# Substitutions in a nanobody directed at a bacterial peroxiredoxin

Target, a peroxiredoxin from Bacteria candidate phyla: MSGGAGVSGEAGSVPDTAPVVVLISADPRRSHRANEAMRIGLGVVAGENDVTFVLTGPGVHLLDADTDELVDGDDIARFRANLRALGIPFHVEADAIPSDADWNADRHEVVPITRERIAELVRQGRRFLAF

Starting binder, a 120-residue nanobody (VHH): QVQLQESGGGLVQAGGSLRLSCAASGSTDGISSMGWYRQAPGKQRELVAAISAGGSIDYANSVKGRFTISRDNAANTVYLQMNSLKPEDTAVYYCNVRQYPGGSKKYDYWGQGTQVTVSS

Co-folded model of the target and the binder:
């Protein structure tokens, strides 16, 4: 808590700074739900809310280099490029990261997290959206 | 807040080896990449090596084959093994750590630097 400064002079509303957590577990190679999550998450960013994208299980394939193999792959490629331009990372379940050399060949920013940390982020987030 | 403790620098003859280490402590959730930069007198700071949390590694061309970066995620520590050292490797080496503790806010932390001097 910053002490004593005028309230309007400090940007620091704690509830307004908590991110919206967008959890993506659906396999983008087989389902449109990962694309829906990306579109909604970008809408959250457009509304000036912070966002934490979390990829778990087969959701990690959102970062495959060959987007032609993904459902709605053109949209996914566009959404990933927008997130990169905004400096927004993906938080990725560490145990789900593939050993395939093509995974994340485009080098999006990745923050590995454990299942325990995912649970903490969900509890601490302002809002939780699962796909 | 992340604190960085660097070690391992010093004076070595050409052809020798040194190992640098940098341990991150404090609020270390969300560390993504760790790496080493160097700055020689009169030159700009340049990347030497970086290792992402996903295991991707980048080396400067001038150190490929001679330097090896690694990280110990449990200890939040990055290492740079420097073999076949040359006088042109003489520089101050700085540890760099990037952190996203949650959401999209990025923090970059820099060590104080450690001198590496390679004599002929």
């Amino acid at each position: 808590m910053s002490g004593g400064a005028g309230v309007s002079g400090e940007a620091g509303s704690v509830p307004d700074t908590a991110p919206v957590v967008v959890l993506i577990s659906a396999d983008p190679r087989r389902s449109h739900r990962a694309n829906e999550a990306m579109r909604i998450g970008l809408g959250v960013v457009a509304g000036e809310n912070d966002v934490t994208f979390v990829l778990t299980g087969p959701g990690v394939h959102l970062l495959d280099a060959d987007t032609d193999e993904l459902v709605d792959g053109d949209d996914i490629a566009r959404f990933r490029a927008n997130l990169r331009a905004l400096g927004i990372p993906f938080h990725v379940e560490a145990d789900a990261i593939p050993s395939d050399a093509d995974w994340n060949a485009d080098r999006h920013e990745v923050v590995p997290i454990t299942r325990e940390r995912i649970a903490e982020l969900v509890r601490q987030g302002r809002r939780f959206l699962a796909f | 807040q992340v604190q960085l403790q660097e070690s391992g620098g010093g004076l070595v003859q050409a052809g020798g080896s040194l190992r640098l280490s940098c341990a991150a402590s404090g609020s270390t959730d969300g560390i993504s990449s760790m790496g080493w930069y160097r700055q020689a007198p009169g030159k700009q700071r340049e990347l030497v090596a970086a290792i992402s949390a996903g295991g991707s590694i980048d080396y400067a061309n001038s150190v490929k084959g001679r330097f090896t970066i690694s990280r110990d995620n449990a200890a939040n520590t990055v290492y740079l093994q420097m073999n076949s050292l040359k006088p042109e490797d003489t520089a101050v080496y700085y540890c760099n750590v990037r952190q996203y503790p949650g959401g999209s806010k990025k923090y970059d932390y820099w060590g104080q630097g450690t001198q590496v001097t390679v004599s002929s």

The site consists mostly of strands and loops. Binder loops CDR1 and CDR2 meet target Arg107, Glu109, Pro112 and Arg117. CDR3 forms a salt bridge from Arg98 to target Glu109 and extends over target Val111, Pro89 and Ile88 to Asp50 and Thr52.

Numbering is sequential along each chain and follows no antibody scheme. Every structure and binding outcome here is predicted, and none is measured.

## S56N

Binder Ser56, in CDR2, has no stable contact with the target. The predicted outcome for S56N, compared with the starting binder, is a gain. Asn56 rests against target Arg107, probably because the longer amide spans a gap that serine cannot. This design becomes the running best.

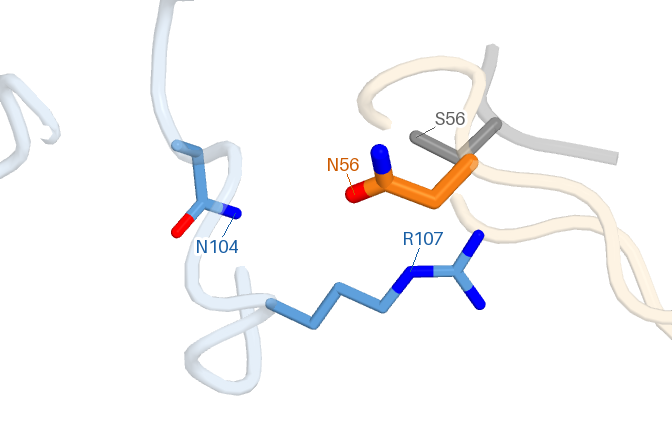
S56N near target Asn104 and Arg107, with the old side chain gray, the new one orange and target residues blue. Dashes in these pictures mark polar contacts in a single prediction; a bond that most other predictions lack is treated as absent in the text.

## T28I+G30D

In CDR1, Thr28 makes no lasting contact and Gly30 grazes target Val111. Adding T28I+G30D should make binding tighter. Ile28 stays off the interface, while Asp30 forms a salt bridge with target Arg117. That charge pair is the likelier cause, although neither substitution is tested alone. Both are carried forward.

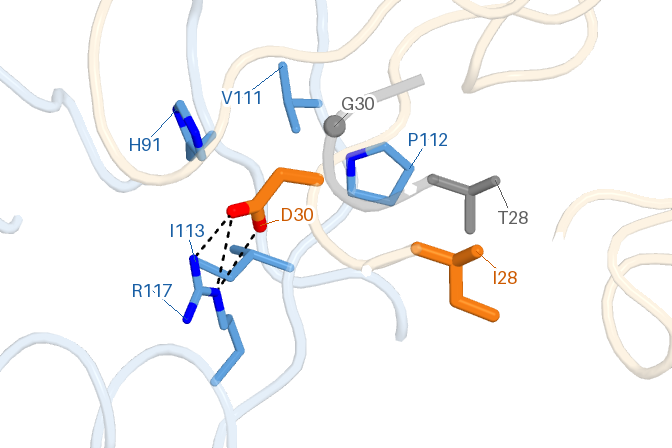
T28I+G30D with target His91, Val111, Pro112, Ile113 and Arg117.

## S33A

Ser33 of CDR1 does not consistently engage the target. Applied to the running best, S33A is predicted to be binding-neutral. Ala33 finds no partner either, so the hydroxyl appears dispensable. The running best keeps serine.

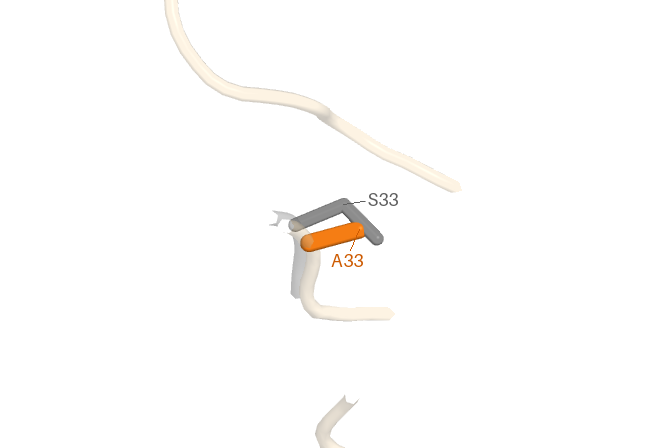
S33A, with no target residue near enough to draw.

## S104G

Ser104, in CDR3, hydrogen-bonds to target Asp50 through both backbone and side chain, and lies against target Ile88. The S104G design's predicted affinity decreases sharply. The binder shifts, and Gly104 makes a main-chain hydrogen bond with target Val51 instead. Losing the hydroxyl and adding flexibility probably loosens an anchor of the loop. Ser104 stays.

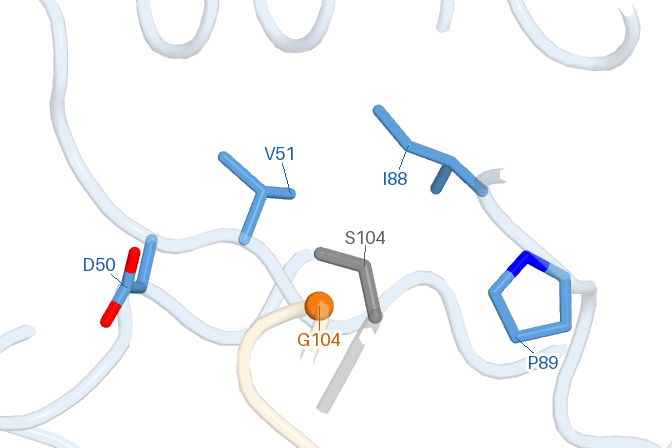
S104G with target Asp50, Val51, Ile88 and Pro89.

## I31G

Ile31 of CDR1 only brushes target Val111 and Pro112. Against the running best, the computed outcome for I31G is a large loss, and the binder cannot be placed reliably. Such light contacts do not explain the result; isoleucine may instead support the shape of CDR1. Ile31 is retained.

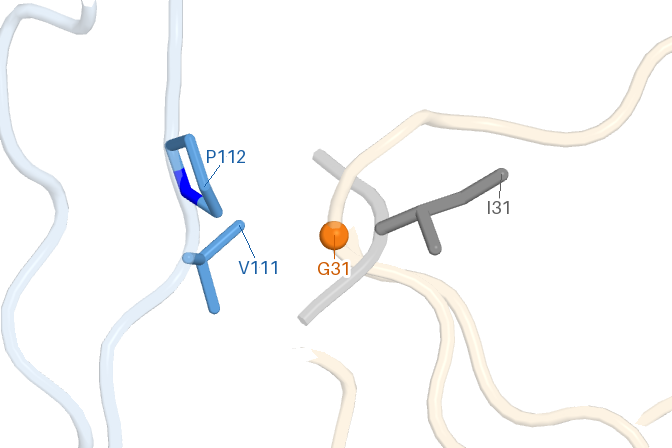
I31G beside target Val111 and Pro112.

## S32A

Binder Ser32 sits against target Glu109 and hydrogen-bonds to it. Adding S32A should leave binding about the same. Ala32 keeps the contact without the bond, while binder Tyr100 gains a hydrogen bond to the same glutamate, which may compensate. The substitution is not adopted.

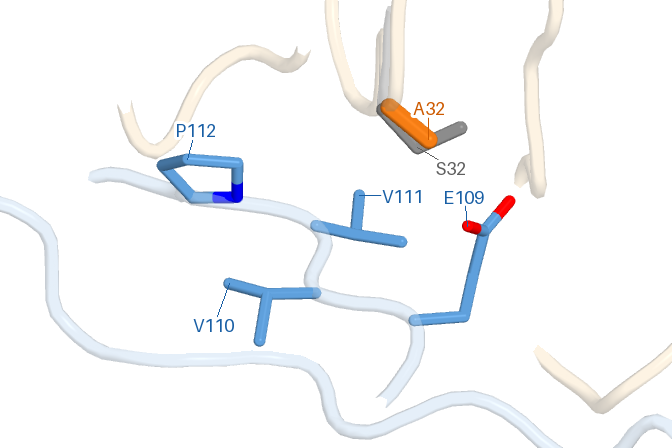
S32A with target Glu109 through Pro112.

## Y100L+Y107Q

In CDR3, Tyr100 lies against target Pro89, Glu109 and Val111 and makes a backbone hydrogen bond to target His91. Binder Tyr107 has no persistent contact at this stage. Applied to the running best, Y100L+Y107Q is predicted to disfavor binding strongly. No dependable bound arrangement emerges. Loss of the well-packed Tyr100 ring is the natural suspect, but this pair cannot separate the two effects. Neither substitution is kept.

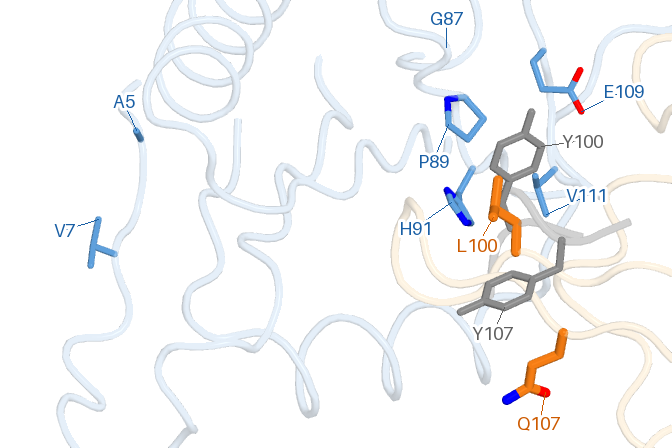
Y100L+Y107Q with target residues including Val7, Pro89, His91, Glu109 and Val111.

## D29F

Asp29 of CDR1 rests against target Arg117. The D29F design's modelled affinity decreases. Phe29 still meets the arginine, so the loss probably reflects removal of a negative charge near a positive one, or the cost of an exposed aromatic ring. Asp29 remains.

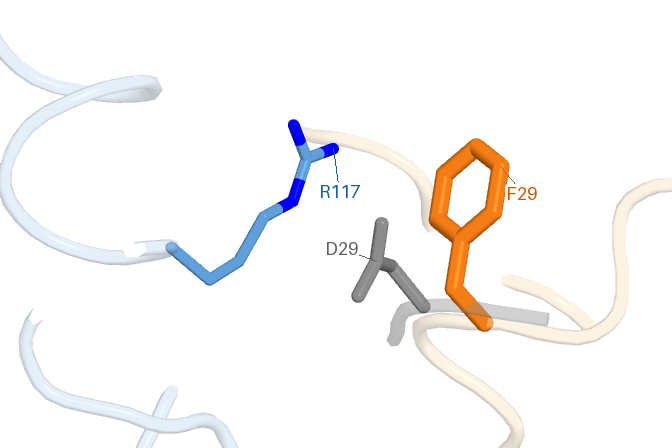
D29F beside target Arg117.

## K105H+Y107T

In CDR3, Lys105 makes glancing contact with target Asp50, and Tyr107 has no regular partner. The predicted outcome for K105H+Y107T, relative to the running best, is a large loss. His105 gains a hydrogen bond to target Asp50 and Thr107 remains unengaged, so the contacts do not account for the decline. Neither substitution can be singled out, and both are dropped.

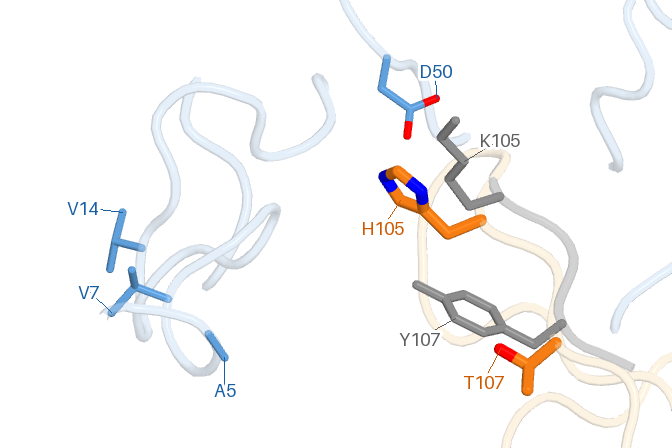
K105H+Y107T with target Ala5, Val7, Val14 and Asp50.

## Y100L

This design replaces only binder Tyr100, which contacts target Pro89, His91, Glu109 and Val111. Adding Y100L should make binding much weaker. Again the binder has no reliable placement, so this substitution is sufficient for a loss like that of Y100L+Y107Q, although Y107Q is not thereby shown to be harmless. Short, branched leucine probably cannot cover the surface that the flat ring spans. Tyr100 stays.

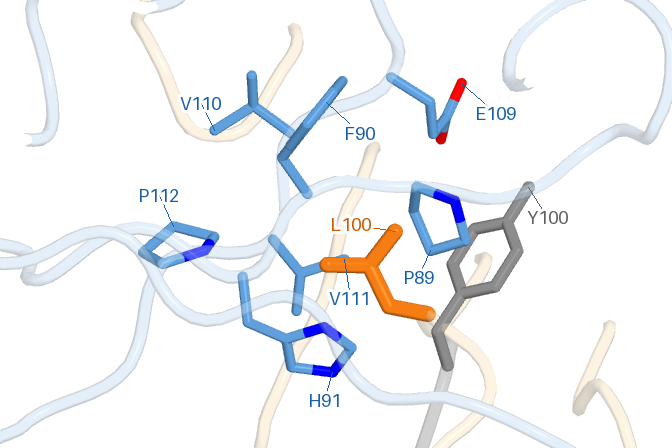
Y100L laid onto the earlier design's pose, with target residues including Pro89, His91, Glu109 and Val111.

## G102E

Gly102 of CDR3 lightly contacts target Pro19, Thr52, His91 and Leu121. The G102E design's computed affinity falls steeply. The binder moves, leaving Glu102 without a stable partner. Binder Asp30 loses its salt bridge to target Arg117, and binder Ser104 leaves target Ile88. The site probably lacks room for this long, charged side chain. Glycine is retained.

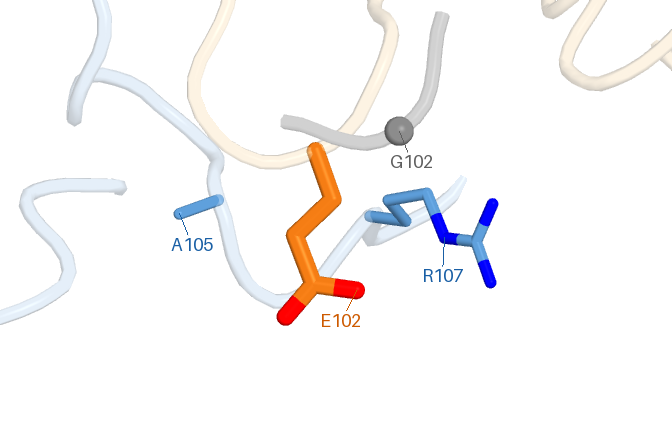
G102E, with the old binder laid onto the new pose, near target Ala105 and Arg107.

## G54I

Gly54, in CDR2, has no sustained contact with the target. Applied to the running best, G54I is predicted to favor binding. Ile54 settles against target Val110 and Pro112, plausibly burying nonpolar surface that glycine leaves uncovered. G54I joins S56N and T28I+G30D in the running best.

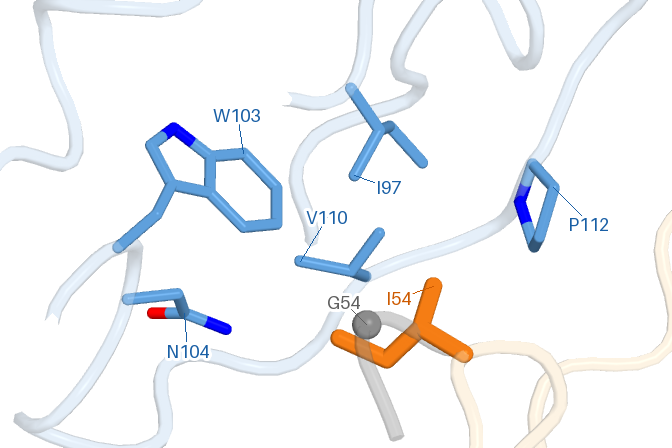
G54I with target Ile97, Trp103, Asn104, Val110 and Pro112.

## S27N+D30Y

In CDR1, Ser27 has no stable partner and Asp30 forms the salt bridge with target Arg117. Compared with the running best, the predicted outcome for S27N+D30Y is a wash. Asn27 stays unengaged, while Tyr30 lies against target Val111, Ile113, Arg117 and Leu121. Binder Asp29 takes over the salt bridge, and binder Ile54 reaches target Trp103. In CDR3, Gly102 loses its backbone hydrogen bonds to target Thr52 and Arg126, and Gly103 picks up the former. These exchanges appear to cancel, and the pair is not carried forward.

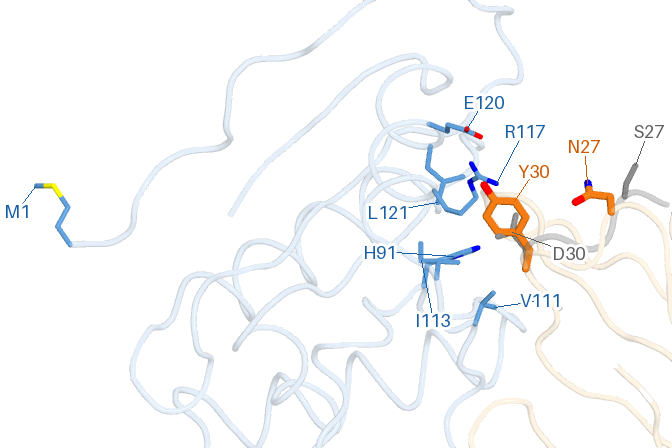
S27N+D30Y with target residues including Val111, Ile113, Arg117 and Leu121.

## D108F

Asp108 of CDR3 just skims target Gly6. Adding D108F should make binding far weaker. Phe108 makes no lasting contact, but the interface rearranges. Binder Pro101, Gly103 and Lys106 gain hydrogen bonds to target Arg117, Thr52 and Gly87, respectively. Meanwhile, binder Gly102 loses its backbone bonds and binder Ile54 leaves target Pro112. Aspartate may therefore act indirectly, by maintaining the conformation of CDR3, and it is kept.

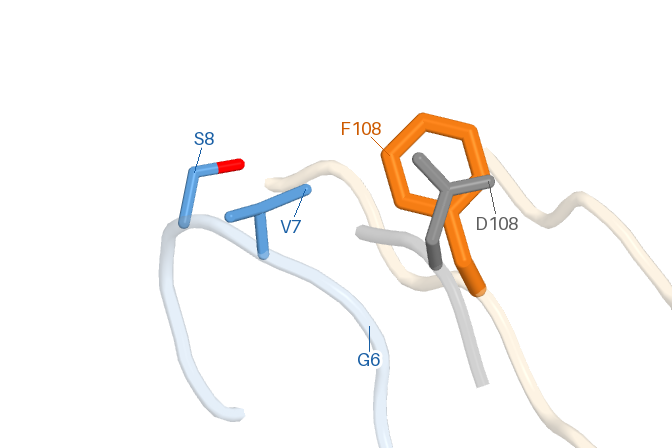
D108F with target Gly6, Val7 and Ser8.

## D58E+G102P

Asp58 of CDR2 forms a salt bridge with target Arg107, and the backbone of binder Gly102 bonds to target Thr52 and Arg126. Applied to the running best, D58E+G102P is expected to disfavor binding strongly. The binder shifts, Glu58 loses the bridge, and Pro102 meets target His91, Ile113 and Leu121. Binder Gly103 bonds to target Thr52, but binder Arg98 parts from target Glu109, and binder Ser104 from target Asp50 and Ile88. Proline is rigid and lacks a backbone NH, so it may distort the loop, though this design alone cannot assign the cause. The pair is discarded.

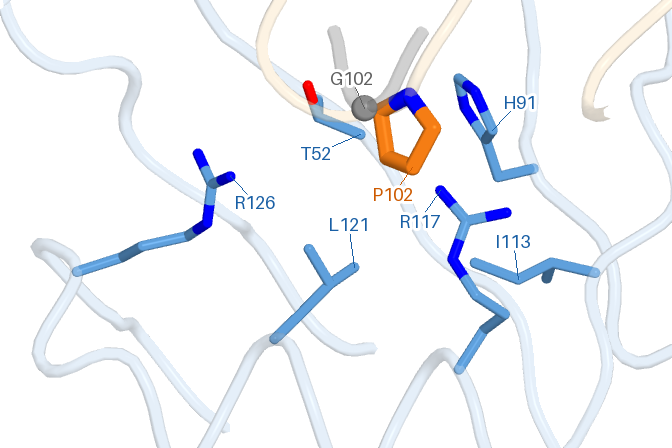
G102P with target Thr52, His91, Ile113, Arg117, Leu121 and Arg126.

## D58E

Here only binder Asp58, the partner of target Arg107, changes. The D58E design's predicted affinity is maintained. Glu58 has no steady partner, suggesting that this salt bridge contributes little and that G102P drives the preceding loss. The running best is unchanged.

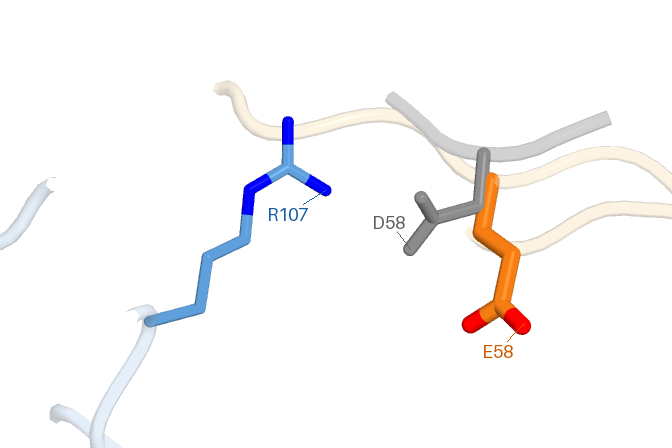
D58E beside target Arg107.

## T28I+G30D+G54I+S56N and the target's preferences

The overall best design carries these four substitutions: QVQLQESGGGLVQAGGSLRLSCAASGSIDDISSMGWYRQAPGKQRELVAAISAIGNIDYANSVKGRFTISRDNAANTVYLQMNSLKPEDTAVYYCNVRQYPGGSKKYDYWGQGTQVTVSS

It is predicted to bind far better than the starting nanobody, and its interface is modelled with confidence. In this complex, binder Tyr107 and Tyr109 also contact target Val7 and Ala5, respectively.

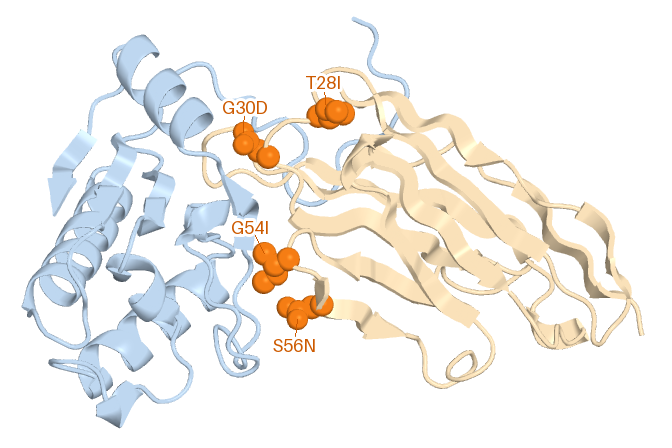
The whole final complex, with the target pale blue, the binder pale orange and side chains that differ from the start as orange spheres.

The predictions favor preserving CDR3: a tyrosine ring at 100 over target Pro89 and Val111, glycine at 102 with its backbone bonded to target Thr52 and Arg126, and a small hydroxyl side chain at 104 for target Asp50. Binder Arg98 pairs with target Glu109 but is never varied. Binder Ile31 and Asp108 matter despite their slight contacts, possibly as structural supports.

The predicted gains come from CDR1 and CDR2. They favor a nonpolar side chain at 54 against target Val110 and Pro112, asparagine at 56 beside target Arg107, and negative charge near target Arg117. Tyrosine at 30 is tolerated in a design where binder Asp29 supplies that salt bridge. Binder positions 32 and 33 accept alanine, and 58 accepts glutamate.

The predictions argue against leucine at binder position 100, glutamate and probably proline at 102, glycine at 31 or 104, phenylalanine at 29 or 108, and K105H+Y107T as a pair.